Designing a minibinder for an Escherichia albertii metallopeptidase

The target is an M91 family zinc metallopeptidase from Escherichia albertii.

Target sequence: MQRLDPLGLIVVFTGDKDAQEKLKSAYETVKTSKYGKIMIETLEKSQKTYTITKGDDNDAWYDHENNHNTIYVDPDFHPDVPIDLACNNNGKEKASTAILLAHEIGHAYWNTGNENYILENAENPIRKTLSMCLRTEYYNVK

Starting binder sequence: PKIDEAFLAAIDAIDADTPEGLLKIMEIIRKHARKNGIDFDPDSAFAEEDDEDGRRYRRRRNRP

Backbone model:
Amino acid sequence: MQRLDPLGLIVVFTGDKDAQEKLKSAYETVKTSKYGKIMIETLEKSQKTYTITKGDDNDAWYDHENNHNTIYVDPDFHPDVPIDLACNNNGKEKASTAILLAHEIGHAYWNTGNENYILENAENPIRKTLSMCLRTEYYNVK
Amino acid sequence: PKIDEAFLAAIDAIDADTPEGLLKIMEIIRKHARKNGIDFDPDSAFAEEDDEDGRRYRRRRNRP
């Protein structure tokens, strides 16, 4: 029987129950990446409480204002993102819930709004360790 | 570059399942953030403000 650390594992899922189940599954997928696991465990051991929830439809973002530390991901949101053509001839893929969550966890982990930094140092490392094609640009592809 | 191969390889070489390994990894990560001008202290993000749009690395993905 695991005992919770008295300092707490402070990542909570809130909101719609179906969304919570999808977000928890995505969270576990991110943890199968060694790099994703390191980021997540760092957040879980922090003194801050991080909330993961569905916000608005078709949206994914991290809100650090006023110590809210809320990660928003709509689990039904799957925008096309550009990927390495050498890896996939289509040059784009639908972003999974797991990879959107990994990106926003990256913002929380690195505490920066620099999207290119998050792409290079959070999203793409997780993509690589999950054997996915690397994303080439931050902007979404229509 | 889309990915920092050297940074990722340095982390991959360390056993993250030990406390000592995790501390080494955390130090590598802190050094990497500093070299890239990323403020690892949450309070410094507010002090910098250089990302006038950026406190919003968030709100916009789809442009309401």

Every structure and every effect on binding described here is computed rather than measured.

Does L22→F reduce the binder's affinity for the target? No, predicted affinity increases. The starting binder has no reliably modelled position on the target, whereas this design settles with F22, in its second helix, against target E41. The broad aromatic ring probably covers the carbon stem of that glutamate better than leucine can. This design becomes the parent sequence, the best so far and the one on which mutations are made.

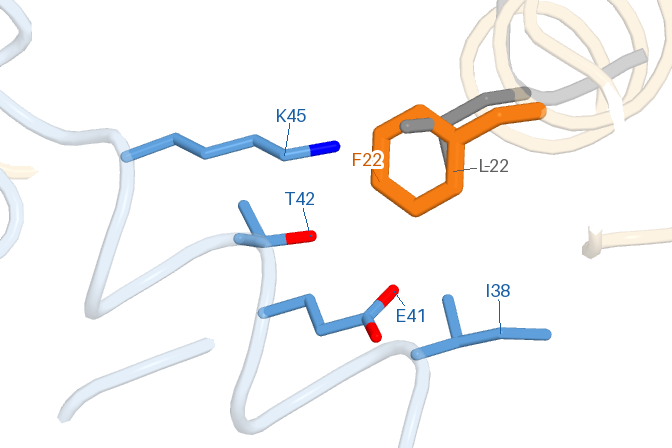
L22→F near target I38, E41, T42 and K45, with the old side chain in gray, the new one in orange and target residues in blue. The close-ups each come from a single predicted structure, whose polar contacts are dashed; some don't hold up in repeat predictions, and the text doesn't count them.

Which direction does affinity move with E49→Q? Nowhere much, according to the prediction. Binder E49, in a loop, only grazes target G113 and N114, and Q49 finds no lasting partner as the binder repositions. The negative charge seems to contribute little here, and the parent sequence is kept.

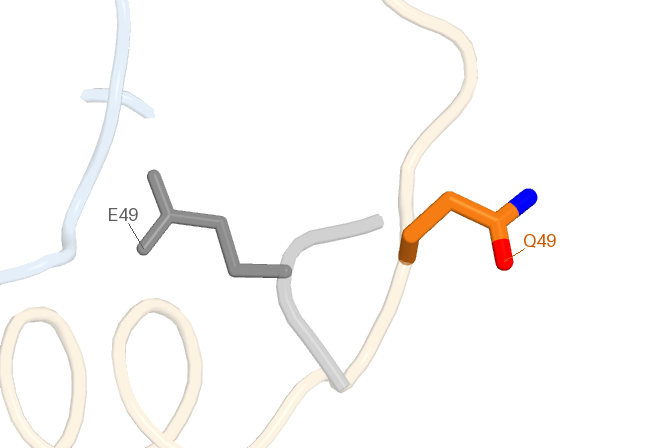
E49→Q, with the old binder laid onto the new pose and no target residue close enough to show.

Would the H32→F design bind more weakly than the parent sequence, or more strongly? Far more weakly, the prediction says. Binder H32, in the second helix, hydrogen bonds to target Y117 and N121 and rests against Y117. With F32, the binder can no longer be placed with confidence. Phenylalanine keeps a ring but lacks histidine's nitrogens, which suggests that this site needs a polar partner. H32 stays.

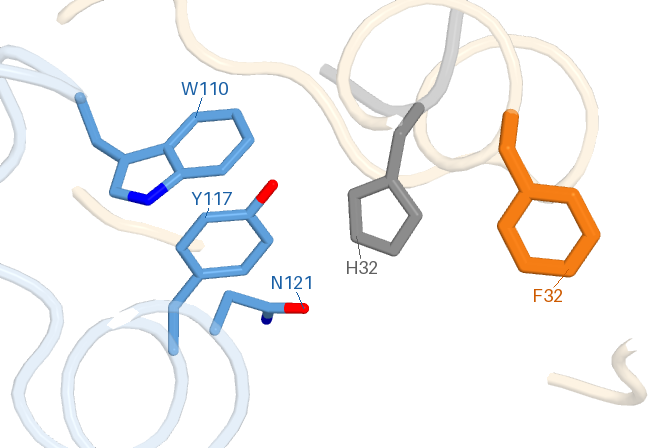
H32→F laid onto the earlier pose, beside target W110, Y117 and N121.

Following S44→L, how does the binder compare with the parent sequence? It is predicted to bind better. The binder's loop residue S44 hydrogen bonds to target N111, while L44 has no consistent contact in the altered pose. These contacts do not explain the gain. The design becomes the parent sequence.

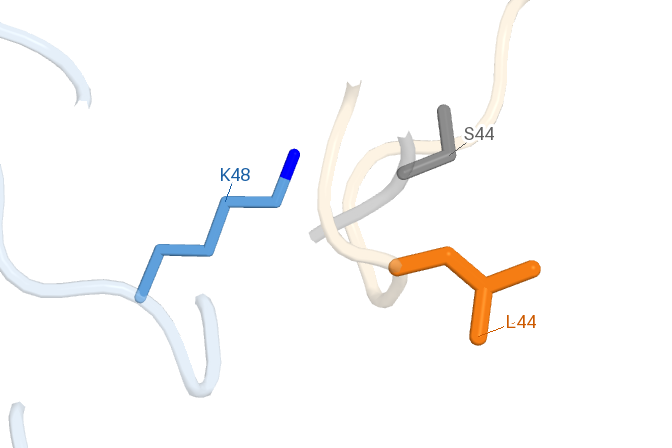
S44→L near target K48, with the old binder laid onto the new pose.

Does L8→H reduce affinity? Yes, predicted affinity falls sharply. Binder L8, in the first helix, lies against target Y35 and P125. H8 still touches both and adds hydrogen bonds to target Y35 and N121, but the binder shifts. Its I3 gains packing on target P125 and its D12 a hydrogen bond to target Y35, while its P1, F7 and A16 come away from target D84, Y35 and I38, respectively. The new bonds probably cannot repay the lost packing and the cost of taking a polar ring out of water. L8 stays.

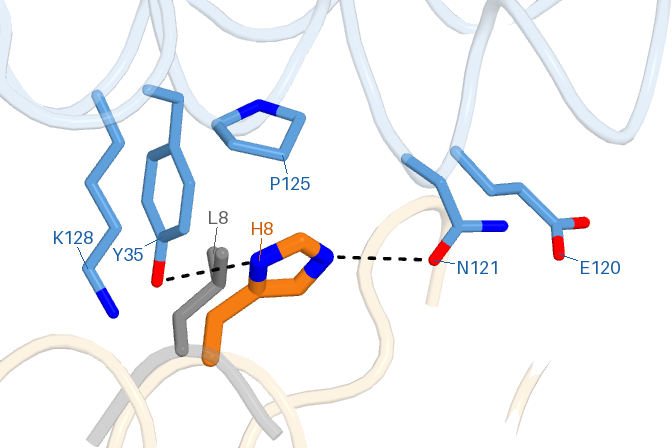
L8→H among target Y35, E120, N121, P125 and K128.

Which way does affinity move with F22→V? Steeply downward, in the prediction. Binder F22 now only brushes target T42 and K45, yet with valine there is no dependable pose. The short, branched side chain may fail to reach the target, and it also suits a helix less well. The mutation is dropped.

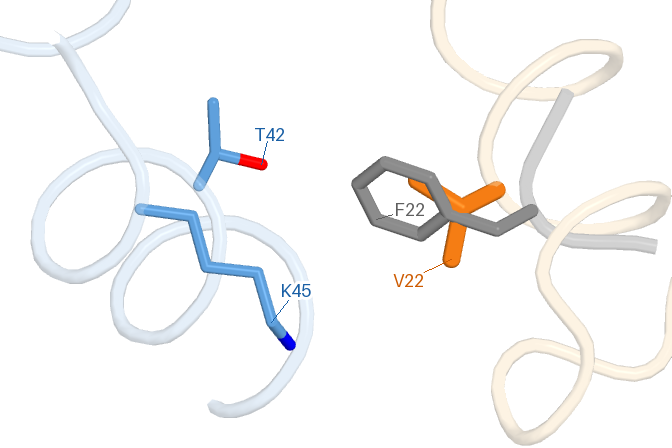
F22→V beside target T42 and K45.

Would a design with F22→L, D43→E and R61→Q bind more weakly or more strongly? It is expected to bind far more weakly. In the parent sequence, F22 lightly touches target T42 and K45, loop residue D43 skims target S46 and Q47, and loop residue R61 has no regular partner. The mutated binder has no well-defined placement. No single mutation can be blamed, although the return to L22 is a suspect, since the starting binder also lacks a clear pose. None is carried forward.

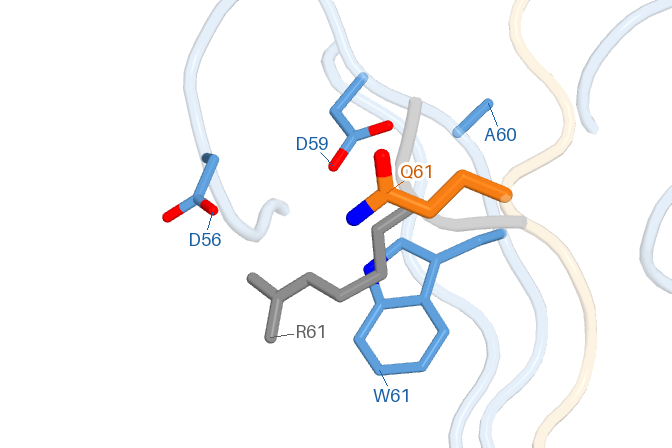
R61→Q with target D56, D59, A60 and W61.

Following D4→S, M26→L and A45→K, how does binding compare? It is predicted to be much worse. Beforehand, the binder's loop residue D4 grazes target E120, its second-helix M26 brushes target I38, T42 and Y109, and its loop residue A45 makes no lasting contact. Afterward, no trustworthy pose emerges. Such light contacts do not reveal which mutation does the harm, and the parent sequence stands.

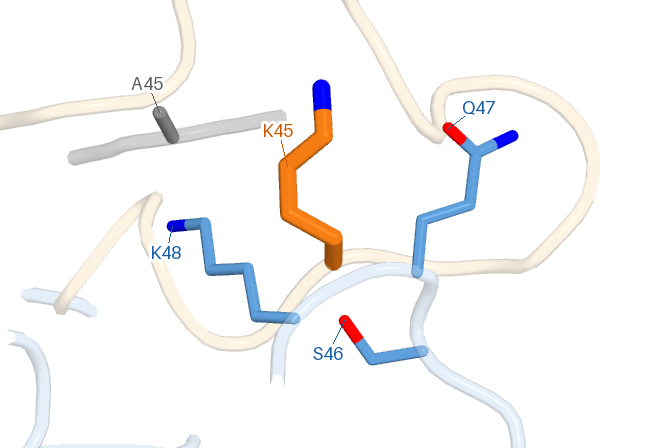
A45→K laid onto the earlier pose, near target S46, Q47 and K48.

Do I11→V, I29→S and A45→K together reduce affinity? No, predicted affinity rises greatly. In the binder's first helix, V11 keeps the packing on target Y35 but loses I11's backbone hydrogen bond to target K34. In the second helix, S29 still sits against target Y109 and W110 and adds a hydrogen bond to Y109. Binder K45, unlike the alanine it replaces, forms a backbone-to-backbone hydrogen bond with the target's own K45.

The pose also changes, bringing binder I3, F22 and M26 against target P125, E41 and Y109, respectively, while binder I38 leaves target W110. Smaller side chains at 11 and 29 may let the helices seat more closely, but the credit belongs to the mutations as a group. This design becomes the parent sequence.

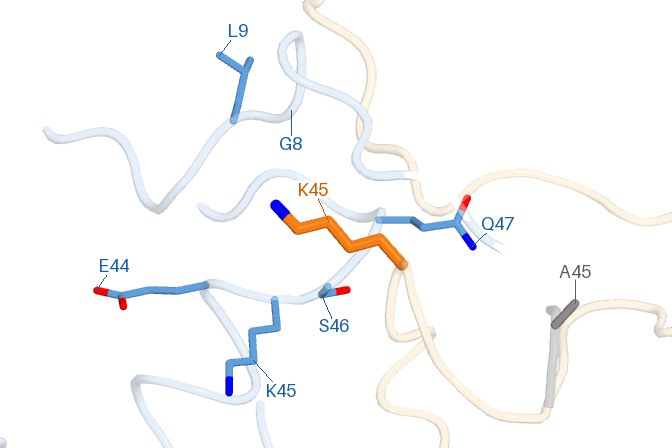
A45→K near target L9, E44, K45, S46 and Q47, with the old binder laid onto the new pose.

Which direction does affinity move with L44→D? Downward, as modelled. Binder L44 now leans on target K45, whereas D44 only just reaches target K48. As the binder moves, its K45 gains a hydrogen bond to target Y50, but its D43 loses backbone hydrogen bonds to target S46 and Q47, along with packing on Q47. Leucine against the lysine's carbon chain may help hold this loop in register. L44 stays.

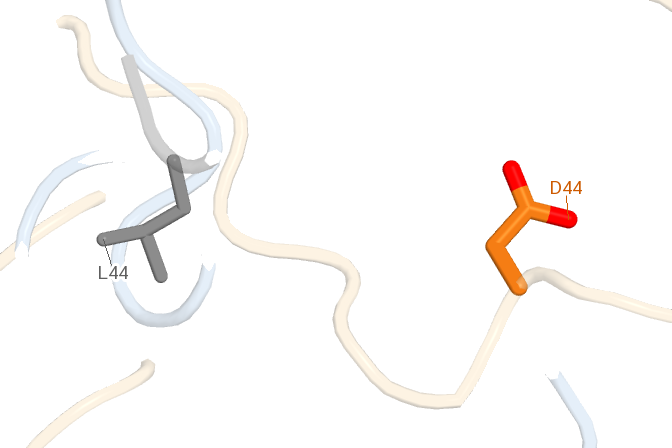
L44→D, with the old binder laid onto the new pose and no target residue near enough to draw.

Would a design with F22→I and S29→D bind more weakly or more strongly? Far more weakly, by prediction. Binder F22 covers target E41, T42 and K45, while I22 holds on to nothing. Binder D29 keeps serine's hydrogen bond to target Y109 and packing on W110, and adds a bond to Y35, but no longer packs against Y109. In the shifted pose, binder I3 leaves target P125 and binder H32 loses its bond to target Y117, although binder D17 escapes the like charge of target E41. Losing the ring and placing a charge among aromatic residues could each be costly. Neither mutation is kept.

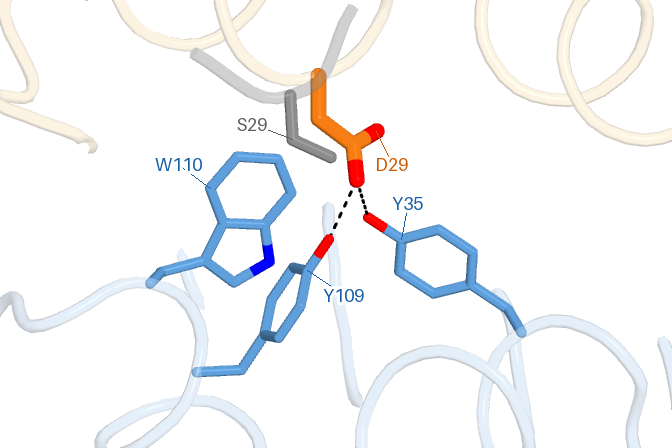
S29→D beside target Y35, Y109 and W110.

Following N36→H, how does the binder compare with the parent sequence? It is predicted to bind comparably. Either side chain at this second-helix position rests on target Y117. Binder D4 gains packing on target E120 while binder S29 loses it on target Y109, perhaps an even trade. N36 stays.

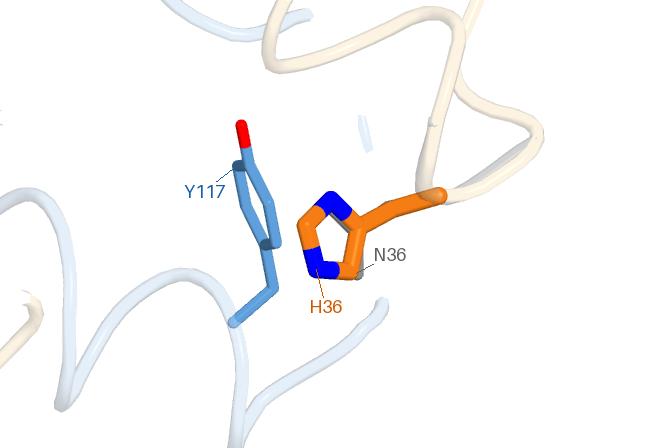
N36→H beside target Y117.

Does E5→R reduce affinity? No, predicted affinity seems steady. Binder E5, in the first helix, forms a salt bridge with target K128, which R5 merely grazes. Elsewhere, binder K45 gains contact with target S46. That a charge reversal is tolerated suggests the bridge is worth little, as is common where water competes for the charges. The parent sequence is unchanged.

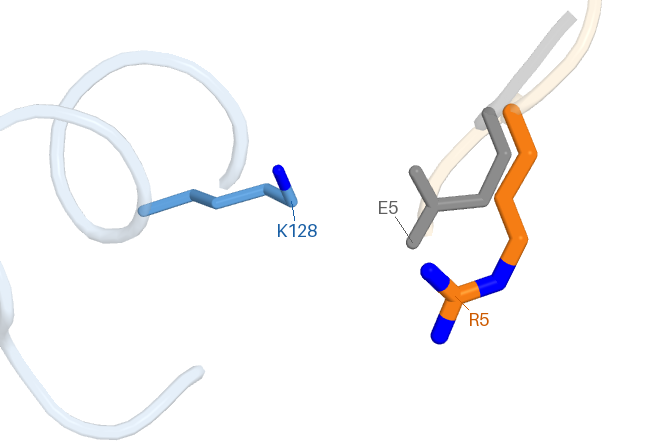
E5→R beside target K128.

Which way does affinity move with R58→D? It stays about level in the prediction. Position 58 lies in the binder's second strand, and neither side chain keeps contact with the target, so its charge probably matters little to binding. R58 stays.

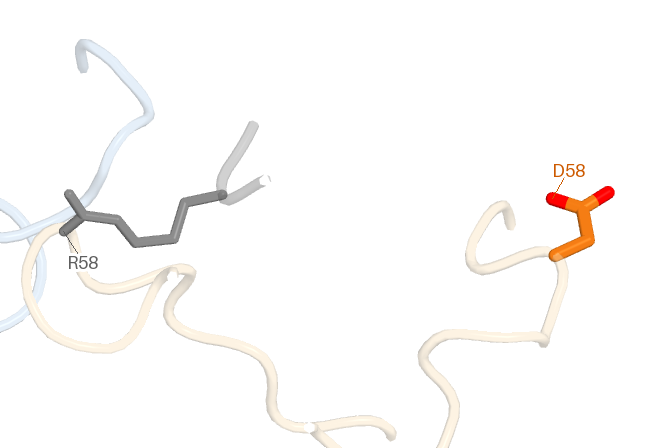
R58→D, with the old binder laid onto the new pose and no target residue in range.

Would the R56→K design bind more weakly or more strongly? Probably neither, as the computed binding is roughly equal. The mutation preserves the positive charge at a binder loop position that has no stable target partner before or after. It is not carried forward.

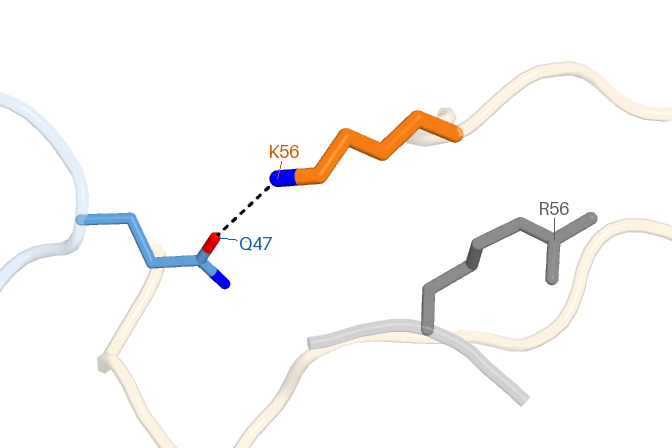
R56→K near target Q47, with the old binder laid onto the new pose.

Following R58→K, how does binding compare? It is expected to be about the same. Lysine, like arginine and aspartate at this strand position, does not engage the target in any sustained way. The parent sequence is retained.

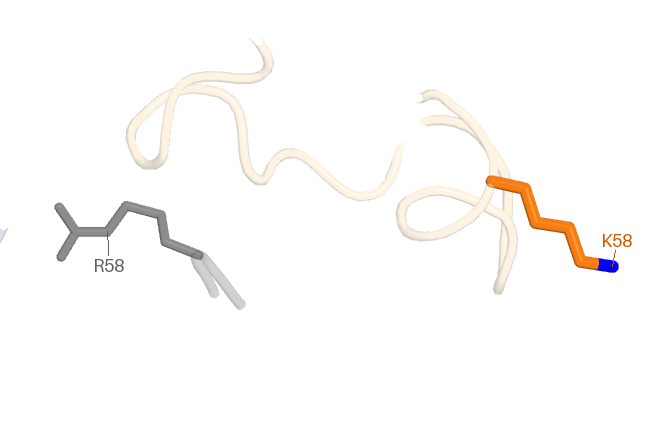
R58→K, with the old binder laid onto the new pose and no target residue close enough to appear.

Does R55→G reduce affinity? No, modelled affinity holds roughly steady. The pose changes, but this binder loop position has no persistent target contact with or without its side chain, which probably explains the tolerance. R55 stays.

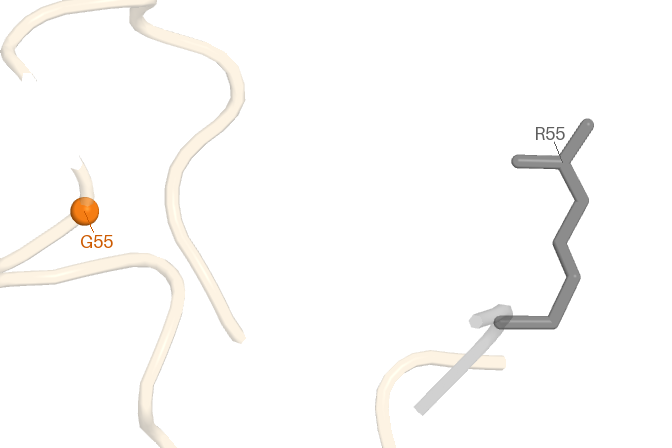
R55→G, with the old binder laid onto the new pose and no target residue nearby.

Which direction does affinity move with D4→S and F7→M? Upward, according to the prediction. Binder D4 puts a negative charge near target E120, whereas neutral S4 makes a backbone-to-backbone hydrogen bond with that residue. In the first helix, M7 lies against target Y35 and W110, as F7 does. Binder V11 gains packing on target K34 and I38, and binder K45 on target S46. Binder E5 loses its salt bridge to target K128, and binder H32 its hydrogen bond to target Y117.

Relief of repulsion and methionine's flexibility may both help, but their effects cannot be separated. This design becomes the parent sequence. With D4→S and A45→K now each part of an improvement, M26→L looks the likeliest cause of their earlier joint loss, though it is not tested alone.

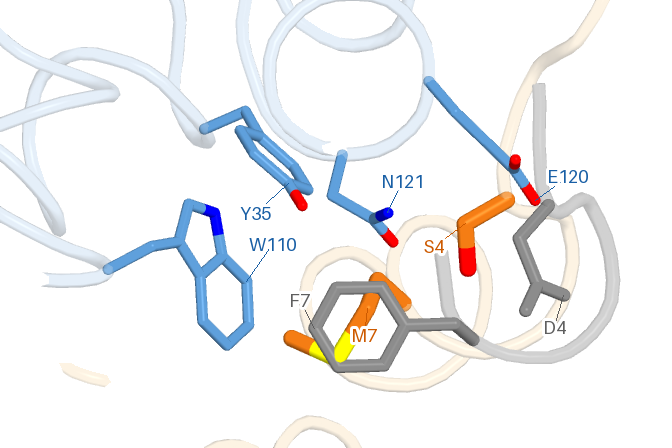
F7→M and D4→S with target Y35, W110, E120 and N121.

Would L44→D, made in this parent sequence, give weaker or stronger binding? Weaker, the prediction says. Binder L44 rests on target K45, and D44 trades that for a salt bridge with target K48. The binder shifts, and its K45 gains packing on target T42 and backbone hydrogen bonds to target S46 and Q47. However, binder P42 and D43 lose their backbone bonds to S46 and Q47, respectively, and binder F22 comes off target E41. The salt bridge apparently does not make up for the disturbed fit, and L44 stays.

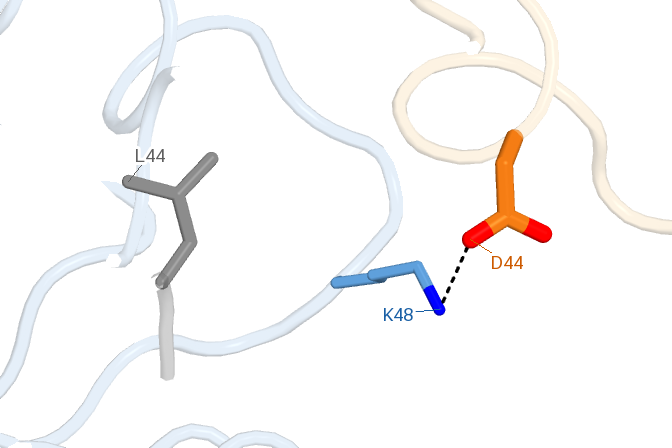
L44→D near target K48, with the old binder laid onto the new pose.

The best design overall carries D4→S, F7→M, I11→V, L22→F, I29→S, S44→L and A45→K. It is predicted to bind far better than the starting binder, and its interface is modelled with confidence.

Final binder sequence: PKISEAMLAAVDAIDADTPEGFLKIMEISRKHARKNGIDFDPDLKFAEEDDEDGRRYRRRRNRP

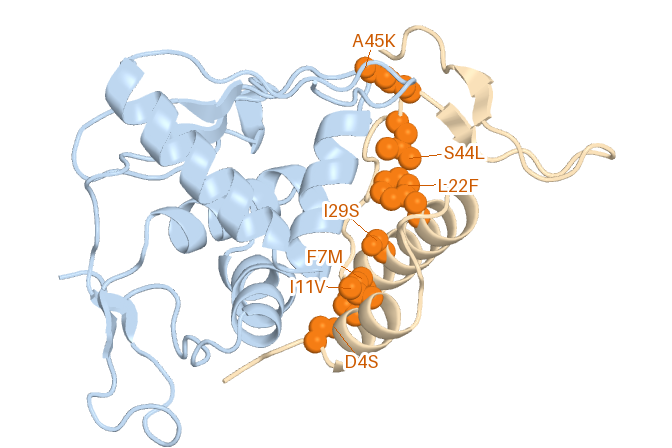
The whole final complex, with the target in pale blue, the binder in pale orange and side chains that differ from the start as orange spheres.

Against this target, the predictions favor nonpolar packing with well-placed neutral polar groups. In the binder's second helix, they favor phenylalanine at 22 to cover target E41, T42 and K45, and a hydrogen-bonding histidine at 32 facing target N121. Methionine at 26 and a small serine at 29 appear to suit the area around target Y109, though that evidence comes only from combined mutations. In the first helix, hydrophobic residues at 7, 8 and 11 meet target Y35, I38, W110 and P125, with the clearest support for leucine at 8. A neutral residue at binder position 4 may be preferable beside target E120. The binder's loop from 42 to 45 holds target K45, S46 and Q47 largely through backbone hydrogen bonds, and does best with leucine at 44 among the residues tried.

The predictions disfavor smaller aliphatic side chains at binder position 22, phenylalanine at 32, histidine at 8, and aspartate at 44 and possibly 29. The mutations tried at 5, 36, 49, 55, 56 and 58 make little difference. Above all, the predictions favor preserving the packing and backbone pairing over adding a hydrogen bond or salt bridge that displaces them.